# Mutational analysis of a minibinder against a bacterial cupin protein

Target, a bacterial cupin type-2 domain-containing protein: MTAPAPPAGGNLFDGCPGTGEGEHFETLFANPALRIERIVSHGHPSPAGFWYDQDDDEWVILMAGRAELAFADGRTLALQAGDWVSLPAHCRHRVESVSADAVWLAVHCCAGGGKP

Starting minibinder, 69 residues: GMSAAEIKRYFREAERDGTDFDEPFEALEEFLEENGYDELLEQVREIRRNPSRGSHQEIKRILRILLNA

Predicted complex (target, then binder):
Amino acid sequence: MTAPAPPAGGNLFDGCPGTGEGEHFETLFANPALRIERIVSHGHPSPAGFWYDQDDDEWVILMAGRAELAFADGRTLALQAGDWVSLPAHCRHRVESVSADAVWLAVHCCAGGGKP
Amino acid sequence: GMSAAEIKRYFREAERDGTDFDEPFEALEEFLEENGYDELLEQVREIRRNPSRGSHQEIKRILRILLNA
């Protein structure tokens, strides 16, 4: 019996693209249940007036930099490296500000949904 | 109806003014439907149902396709 293939790996900060017109998204892992992506913000907040409202649950961690999220109820949440946020399905949010060096890891998974 | 360039400007104006994107989206859908862009129309409709962190860049990509067609 042969040994199993060695695990694949990498470093979240390797291969980050240079500055562009917007955030850069790279899928690191996906299967039918979830998708894991790296987001490199390059200082690009959400376009004014643009709000996110997603069918999937999202868990996202800021791995480098600083950011501020805004929510539909008017609250904001300041983030520094190491901070994470759980964004349930249909939680309306946007990125209000984000530093030029911000790198995020986001996990999207099928919504568990609230029970009635 | 609006041209692709006018629709792109409409999205830019909504962003500048901080208003929602409903009217620019309606203009884009009408353009795509009138000109037979069925697959792009479905992509735009999905964006409207499920706006996510990459959605605005997808809109820009779609508009770029239309302007270069």
């Amino acid at each position: 019996m042969t040994a199993p293939a060695p695990p694949a790996g990498g470093n979240l900060f390797d291969g980050c693209p240079g500055t562009g017109e917007g955030e850069h998204f790279e899928t690191l892992f996906a299967n039918p249940a979830l998708r894991i992506e790296r987001i490199v913000s390059h200082g690009h907040p959400s376009p004014a007036g643009f709000w996110y409202d997603q069918d999937d649950d999202e868990w996202v961690i800021l791995m480098a930099g600083r950011a501020e999220l805004a929510f539909a109820d008017g609250r904001t949440l300041a983030l520094q490296a190491g901070d994470w946020v759980s964004l349930p399905a249909h939680c309306r949010h946007r990125v209000e500000s984000v530093s030029a060096d911000a790198v995020w890891l986001a996990v999207h998974c099928c919504a568990g949904g609230g029970k009635p | 109806g609006m041209s692709a360039a006018e629709i792109k400007r409409y999205f830019r104006e909504a962003e500048r003014d901080g208003t929602d994107f409903d009217e620019p989206f309606e203009a884009l859908e009408e353009f795509l439907e009138e000109n037979g862009y069925d697959e792009l129309l479905e992509q735009v409709r999905e964006i409207r149902r499920n706006p996510s962190r990459g959605s605005h860049q997808e809109i820009k990509r779609i508009l770029r396709i239309l302007l270069n067609a």

The site combined target strands, bearing Phe25, Ile39, Phe50, Tyr52, Val95 and Trp104, with the target loops Glu21–Glu23, Pro47–Gly49 and Asp53–Asp55. The binder met it through two loops and helices 1 and 4. All structures and binding outcomes were computed, not measured. Each variant was made from, and compared with, the best design so far, termed the reference.

## Gly18Met

Binder loop residue Gly18 grazed target Ala48 and Gly49. With methionine, the predicted grip on the target was looser than before. Met18 packed against target Ala48, but this may not have repaid the loss of glycine's backbone freedom.

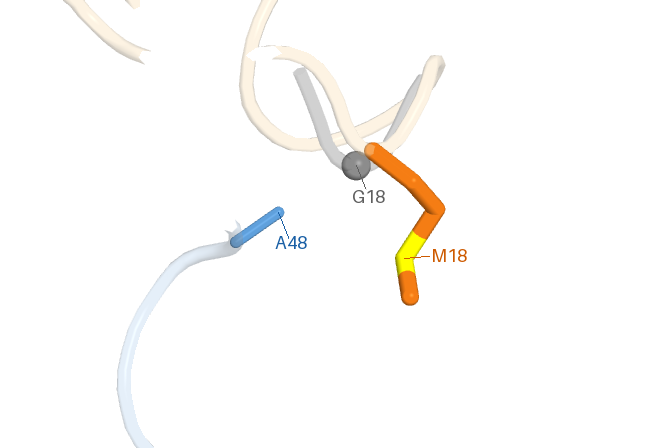
Gly18Met near target Ala48, with the old binder laid onto the new pose, the old side chain gray, the new one orange and target residues blue. Dashes in these pictures mark polar contacts in a single prediction; the discussion ignores those that don't recur across predictions.

## Glu15Val

Glu15, in binder helix 1, rested against target Pro47. The valine variant showed reduced binding in the prediction. Val15 only brushed target Pro47 and Ala48, suggesting that a short, branched side chain fitted this edge poorly.

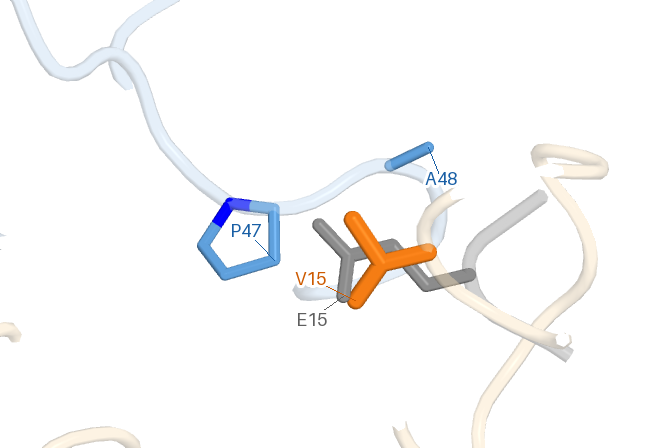
Glu15Val with target Pro47 and Ala48.

## Ala14Lys

Ala14, also in binder helix 1, lay just within reach of target Ala48. Lysine sent predicted binding sharply downward. No reliable pose emerged, perhaps because a long, charged side chain could not fit in the methyl group's place.

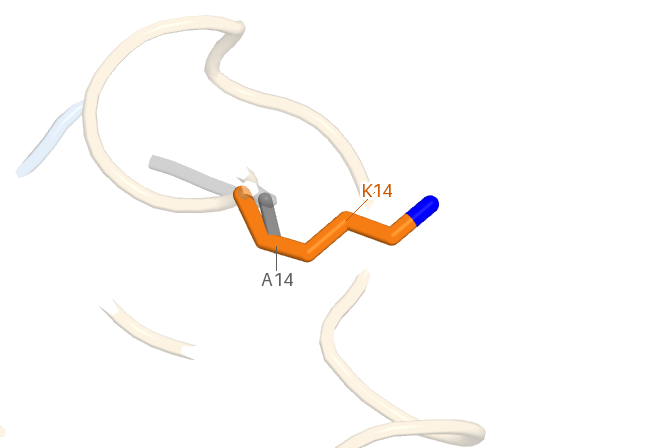
Ala14Lys laid onto the earlier design's pose, with no target residue near enough to draw.

## Ile59Trp

Ile59, in binder helix 4, packed against target Phe50. The tryptophan variant's modelled grip was looser. Trp59 found no steady partner, and binder Ser55 lost target Phe50, although binder His56 gained target Tyr52. The bulky indole probably shifted the helix.

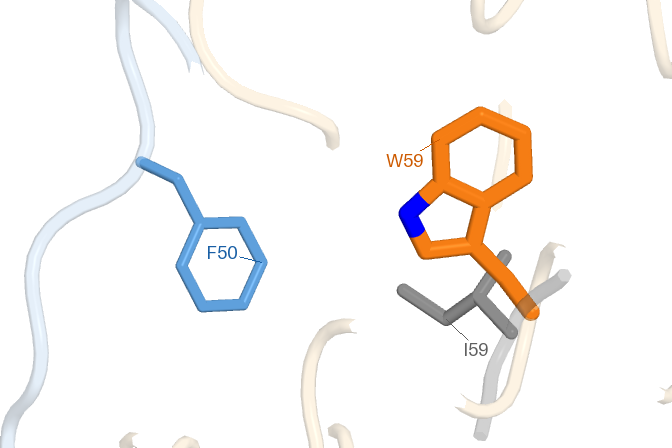
Ile59Trp with target Phe50.

## Asn50Ser

Binder loop residue Asn50 packed against target Asp55 and hydrogen-bonded to its backbone and side chain. The serine variant showed improved predicted binding and became the reference. Ser50 kept the packing and the backbone bond. The side-chain bond thus seemed dispensable, and the smaller residue may have let the loop settle more comfortably.

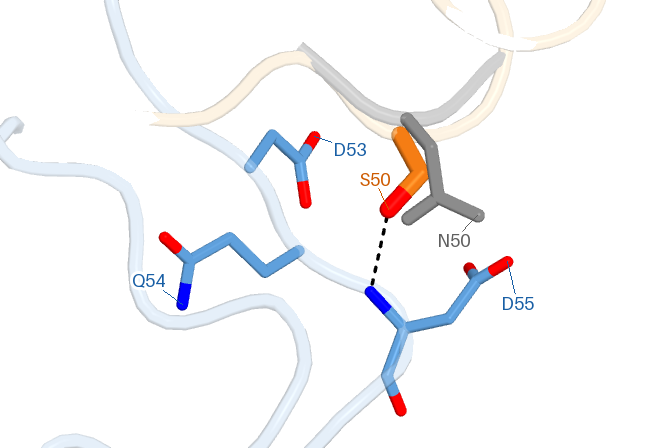
Asn50Ser with target Asp53, Gln54 and Asp55.

## Ser55Val

Ser55, in binder helix 4, sat against target Phe50. With valine, computed binding fell steeply. The binder could not be placed with confidence, possibly because the branched side chain crowded the target's ring.

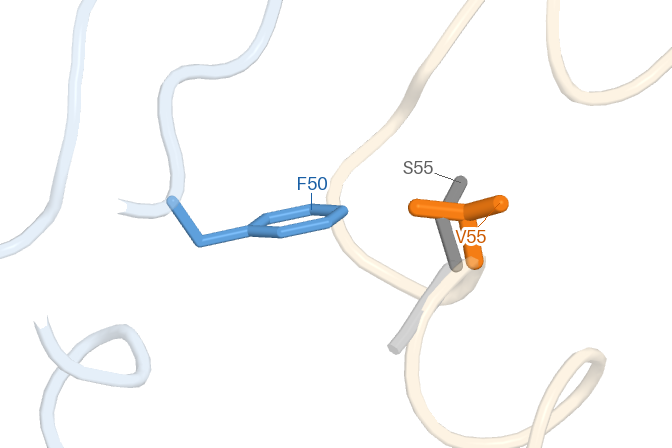
Ser55Val with target Phe50.

## Thr19Asn

Binder loop residue Thr19 made a marginal contact with target Gly49. The asparagine variant was predicted to hold the target more loosely. Asn19 made the same faint contact, so the contacts did not explain the decline.

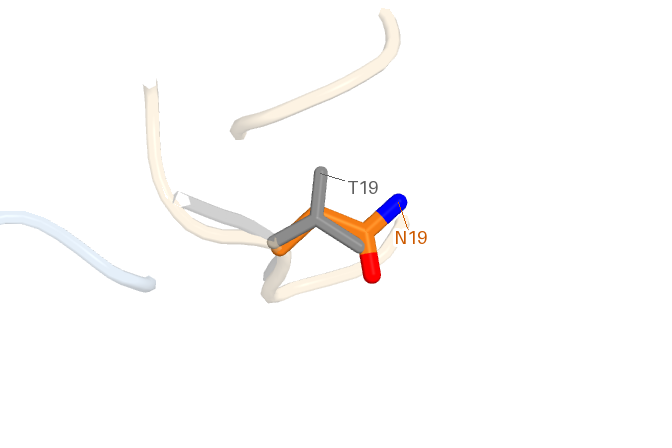
Thr19Asn, with no target residue near enough to draw.

## Glu15Thr

Binder Glu15, which lay against target Pro47, was changed to threonine. This variant showed reduced modelled binding. Thr15 only skimmed target Pro47 and Ala48. Binder Ile59 gained contact with target Phe50, but binder Phe25 lost it, and binder Phe21 lost target Gly49. Like valine, threonine is short and β-branched, which may have compromised both reach and helix stability.

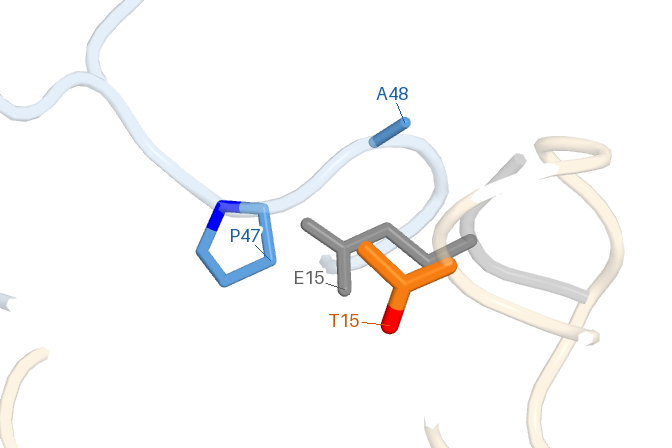
Glu15Thr with target Pro47 and Ala48.

## Pro51His

Binder loop residue Pro51 packed against target Phe50 and Asp53, sharing a backbone-to-backbone hydrogen bond with the latter. Histidine drove predicted binding far down. No dependable pose was found, suggesting that proline's ring had held the loop in shape for this pairing.

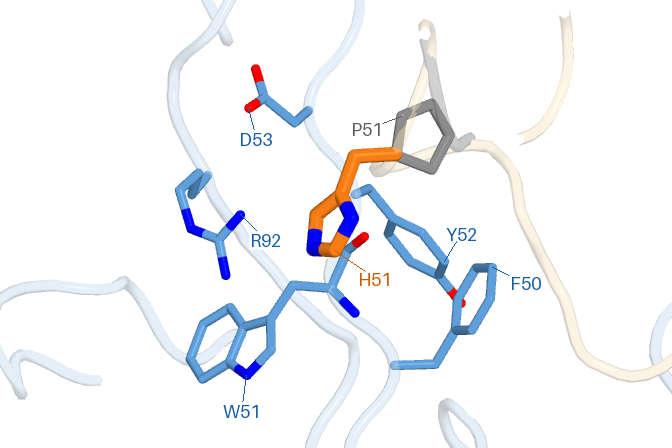
Pro51His laid onto the earlier design's pose, with target Phe50, Trp51, Tyr52, Asp53 and Arg92.

## Thr19Ser

Binder Thr19, at the fringe of target Gly49, was changed to serine. The expected grip was about as tight as before, and the reference was retained. Ser19 grazed target Ala48 and Gly49. Given the asparagine result, a small hydroxyl side chain may have suited the loop, with threonine's methyl adding little.

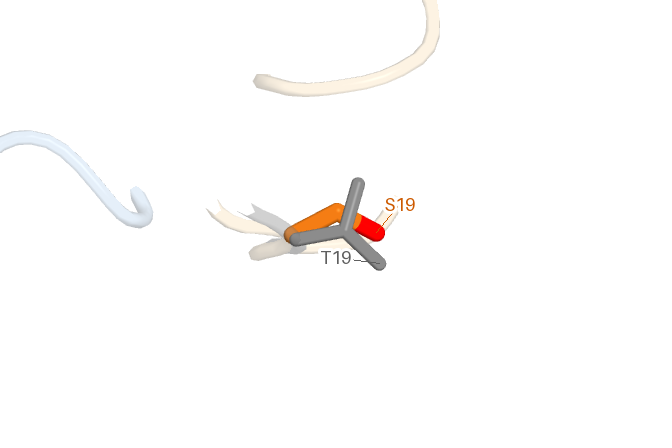
Thr19Ser, with no target residue near enough to draw.

## Pro51Ala

Alanine replaced binder Pro51, the partner of target Phe50 and Asp53. The variant showed greatly reduced predicted binding. Its pose was uncertain, as with histidine, which pointed to the loss of proline's rigidity rather than to crowding alone.

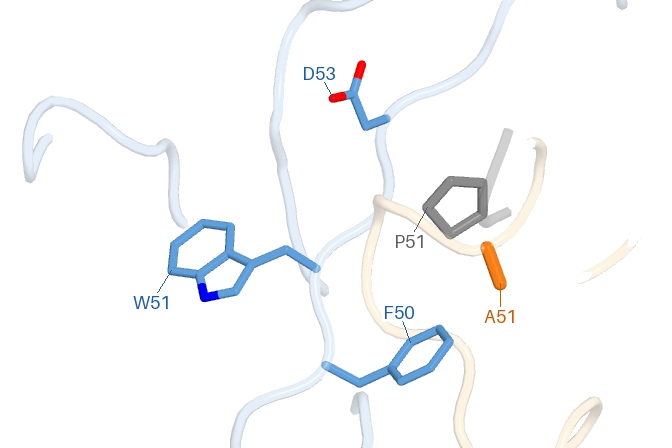
Pro51Ala laid onto the earlier design's pose, with target Phe50, Trp51 and Asp53.

## Glu15Tyr

Tyrosine replaced binder Glu15 beside target Pro47. Computed binding moved strongly downward. Tyr15 packed against target Pro47 and Phe50, while binder His56 lost its contact with the latter. The new ring may have disturbed the existing packing.

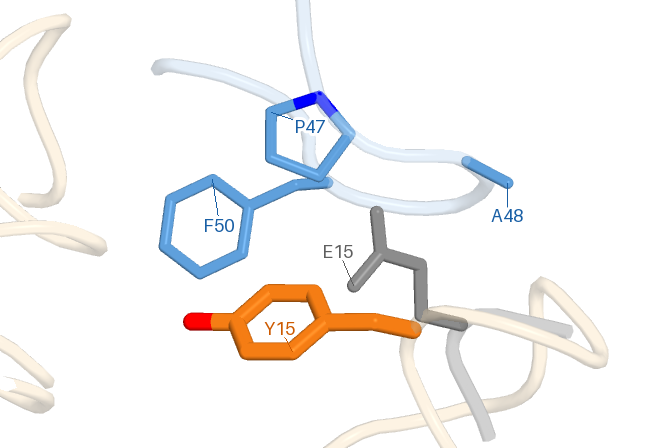
Glu15Tyr with target Pro47, Ala48 and Phe50.

## Gly54Tyr

Gly54, just before binder helix 4, lightly touched target Phe25. The tyrosine variant's predicted grip was far looser. No trustworthy pose resulted; the turn may have needed glycine's flexibility or lacked room for a ring.

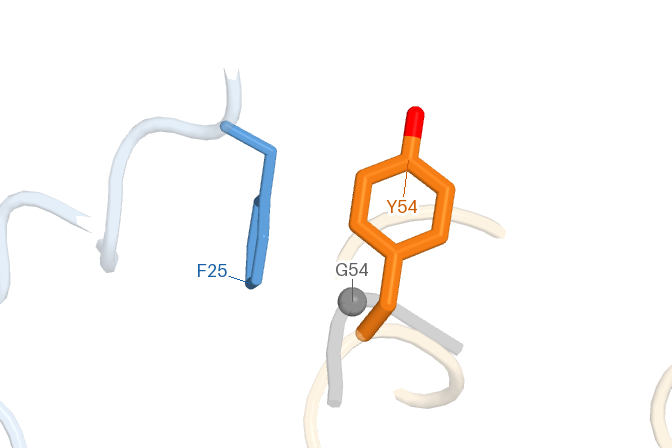
Gly54Tyr laid onto the earlier design's pose, with target Phe25.

## Phe21Thr

Binder loop residue Phe21 lay against target Gly49 and Phe50. The threonine variant showed much weaker modelled binding. It had no convincing pose, probably because a small polar side chain could not replace the ring's broad packing surface.

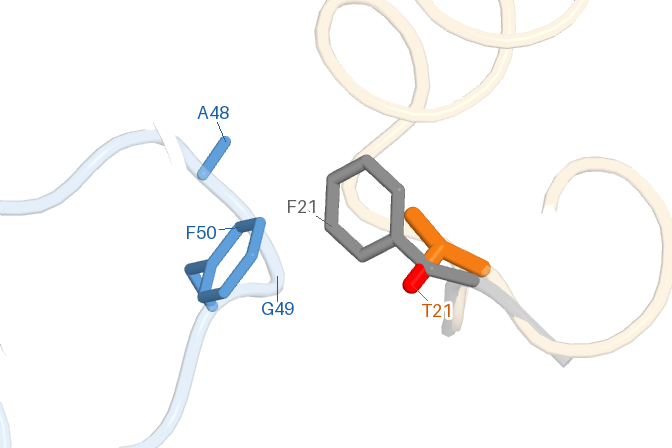
Phe21Thr with target Ala48, Gly49 and Phe50.

## Glu15Trp

Binder Glu15, in contact with target Pro47, was changed to tryptophan. Predicted binding dropped sharply. Trp15 kept that contact and binder Arg53 gained a hydrogen bond to target Ser41, but binder Phe25 lost target Phe50. Across the substitutions here, glutamate's slender, flexible, charged side chain appeared to fit better than branching or aromatic bulk.

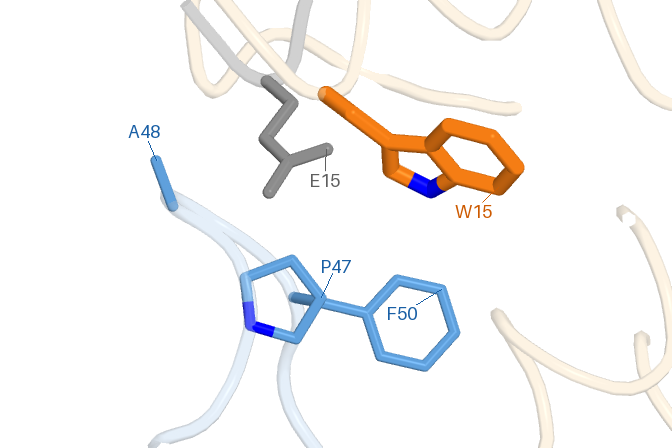
Glu15Trp with target Pro47, Ala48 and Phe50.

## Gln57Asn

Gln57, in binder helix 4, packed against target Gly22 and hydrogen-bonded to the backbone of target Glu23. With asparagine, the computed grip was looser. Asn57 kept the bond but lost the packing, and binder Phe21 lost target Gly49. The shorter amide apparently could not serve both roles.

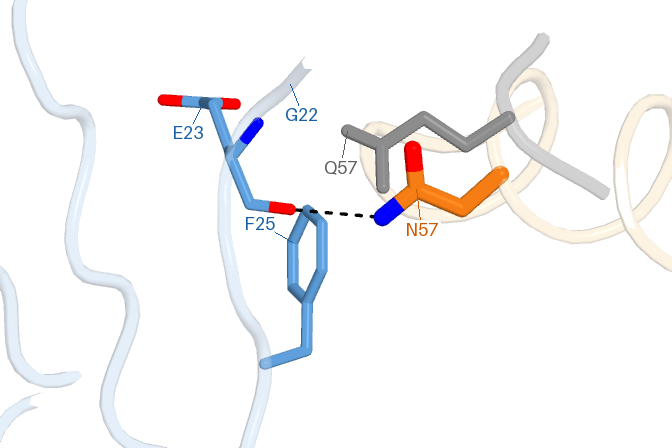
Gln57Asn with target Gly22, Glu23 and Phe25.

## Arg53Leu

Binder loop residue Arg53 formed a salt bridge with target Glu23 and nestled among target Phe25, Ile39, Tyr52, Val95 and Trp104. The leucine variant showed severely reduced predicted binding. No reliable pose remained, suggesting that hydrophobicity alone did not satisfy this pocket.

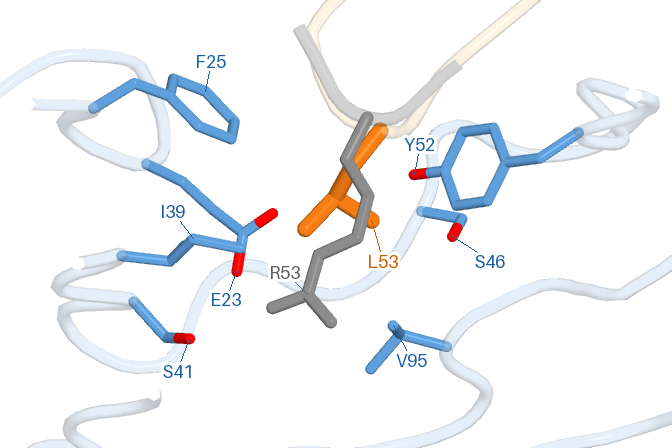
Arg53Leu laid onto the earlier design's pose, with target Glu23, Phe25, Ile39, Ser41, Ser46, Tyr52 and Val95.

## Arg53Met

Methionine replaced binder Arg53 in the same aromatic pocket beside target Glu23. Modelled binding fell far below that of the reference. The pose was again uncertain. Since methionine offers length and flexibility without charge, the pocket probably required arginine's guanidinium group, which can pair with glutamate and interact with aromatic rings.

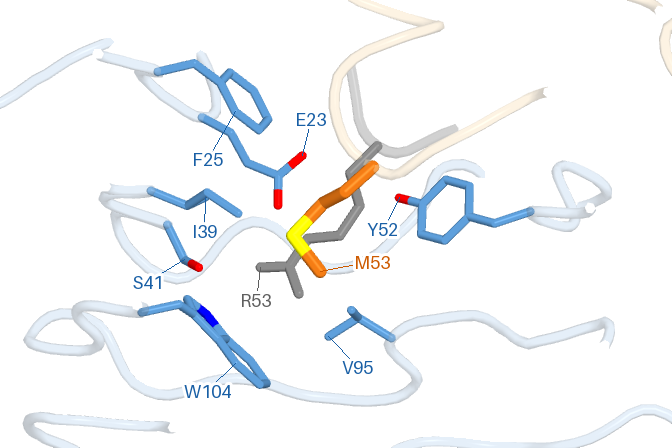
Arg53Met with target Glu23, Phe25, Ile39, Ser41, Tyr52, Val95 and Trp104.

## Phe21Tyr

Binder Phe21, packed against target Gly49 and Phe50, was changed to tyrosine. The predicted grip was tighter than before, and the variant became the reference. Tyr21 kept both contacts and added a hydrogen bond to the backbone of target Ala48. Its hydroxyl likely anchored a ring that was already well placed.

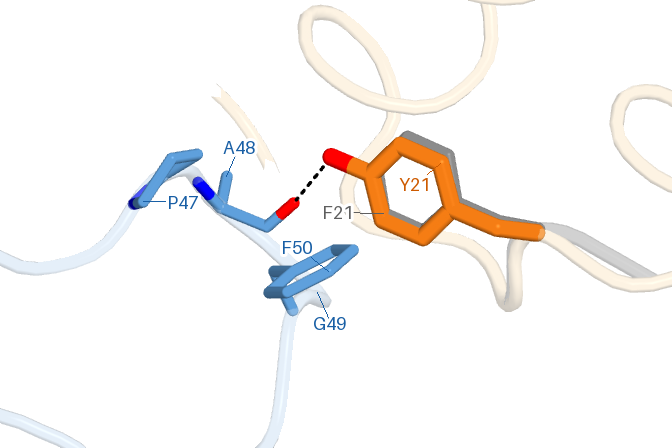
Phe21Tyr with target Pro47, Ala48, Gly49 and Phe50.

## The final design

The best design was Phe21Tyr + Asn50Ser: GMSAAEIKRYFREAERDGTDYDEPFEALEEFLEENGYDELLEQVREIRRSPSRGSHQEIKRILRILLNA

Its predicted binding was far better than that of the starting design, and its interface was modelled with confidence. The model also included salt bridges from binder Arg49 to target Asp55 and from binder Arg64 to target Glu21, neither tested by mutation.

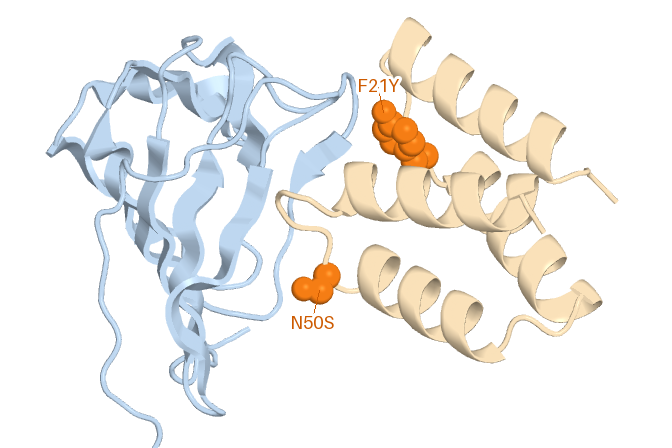
The final complex, with the target pale blue, the binder pale orange and the Phe21Tyr + Asn50Ser side chains as orange spheres.

## What the target wants from a binder

The predictions favored arginine at binder position 53, filling the aromatic pocket and pairing with target Glu23, in a loop shaped by binder Pro51 and Gly54. Around target Phe50, they favored a small serine at binder position 55, isoleucine over tryptophan at 59 and an aromatic ring at 21, preferably tyrosine. Hydrogen bonds to the target's backbone recurred, through that tyrosine, a compact binder Ser50 and a binder Gln57 long enough to pack as well.

Elsewhere on the binder, the predictions favored alanine at 14, glutamate at 15, glycine at 18 and threonine or serine at 19. They disfavored added bulk at 14, 18, 54 and 55, β-branched or aromatic residues at 15, replacement of the proline at 51, and hydrophobic substitutes for the arginine at 53.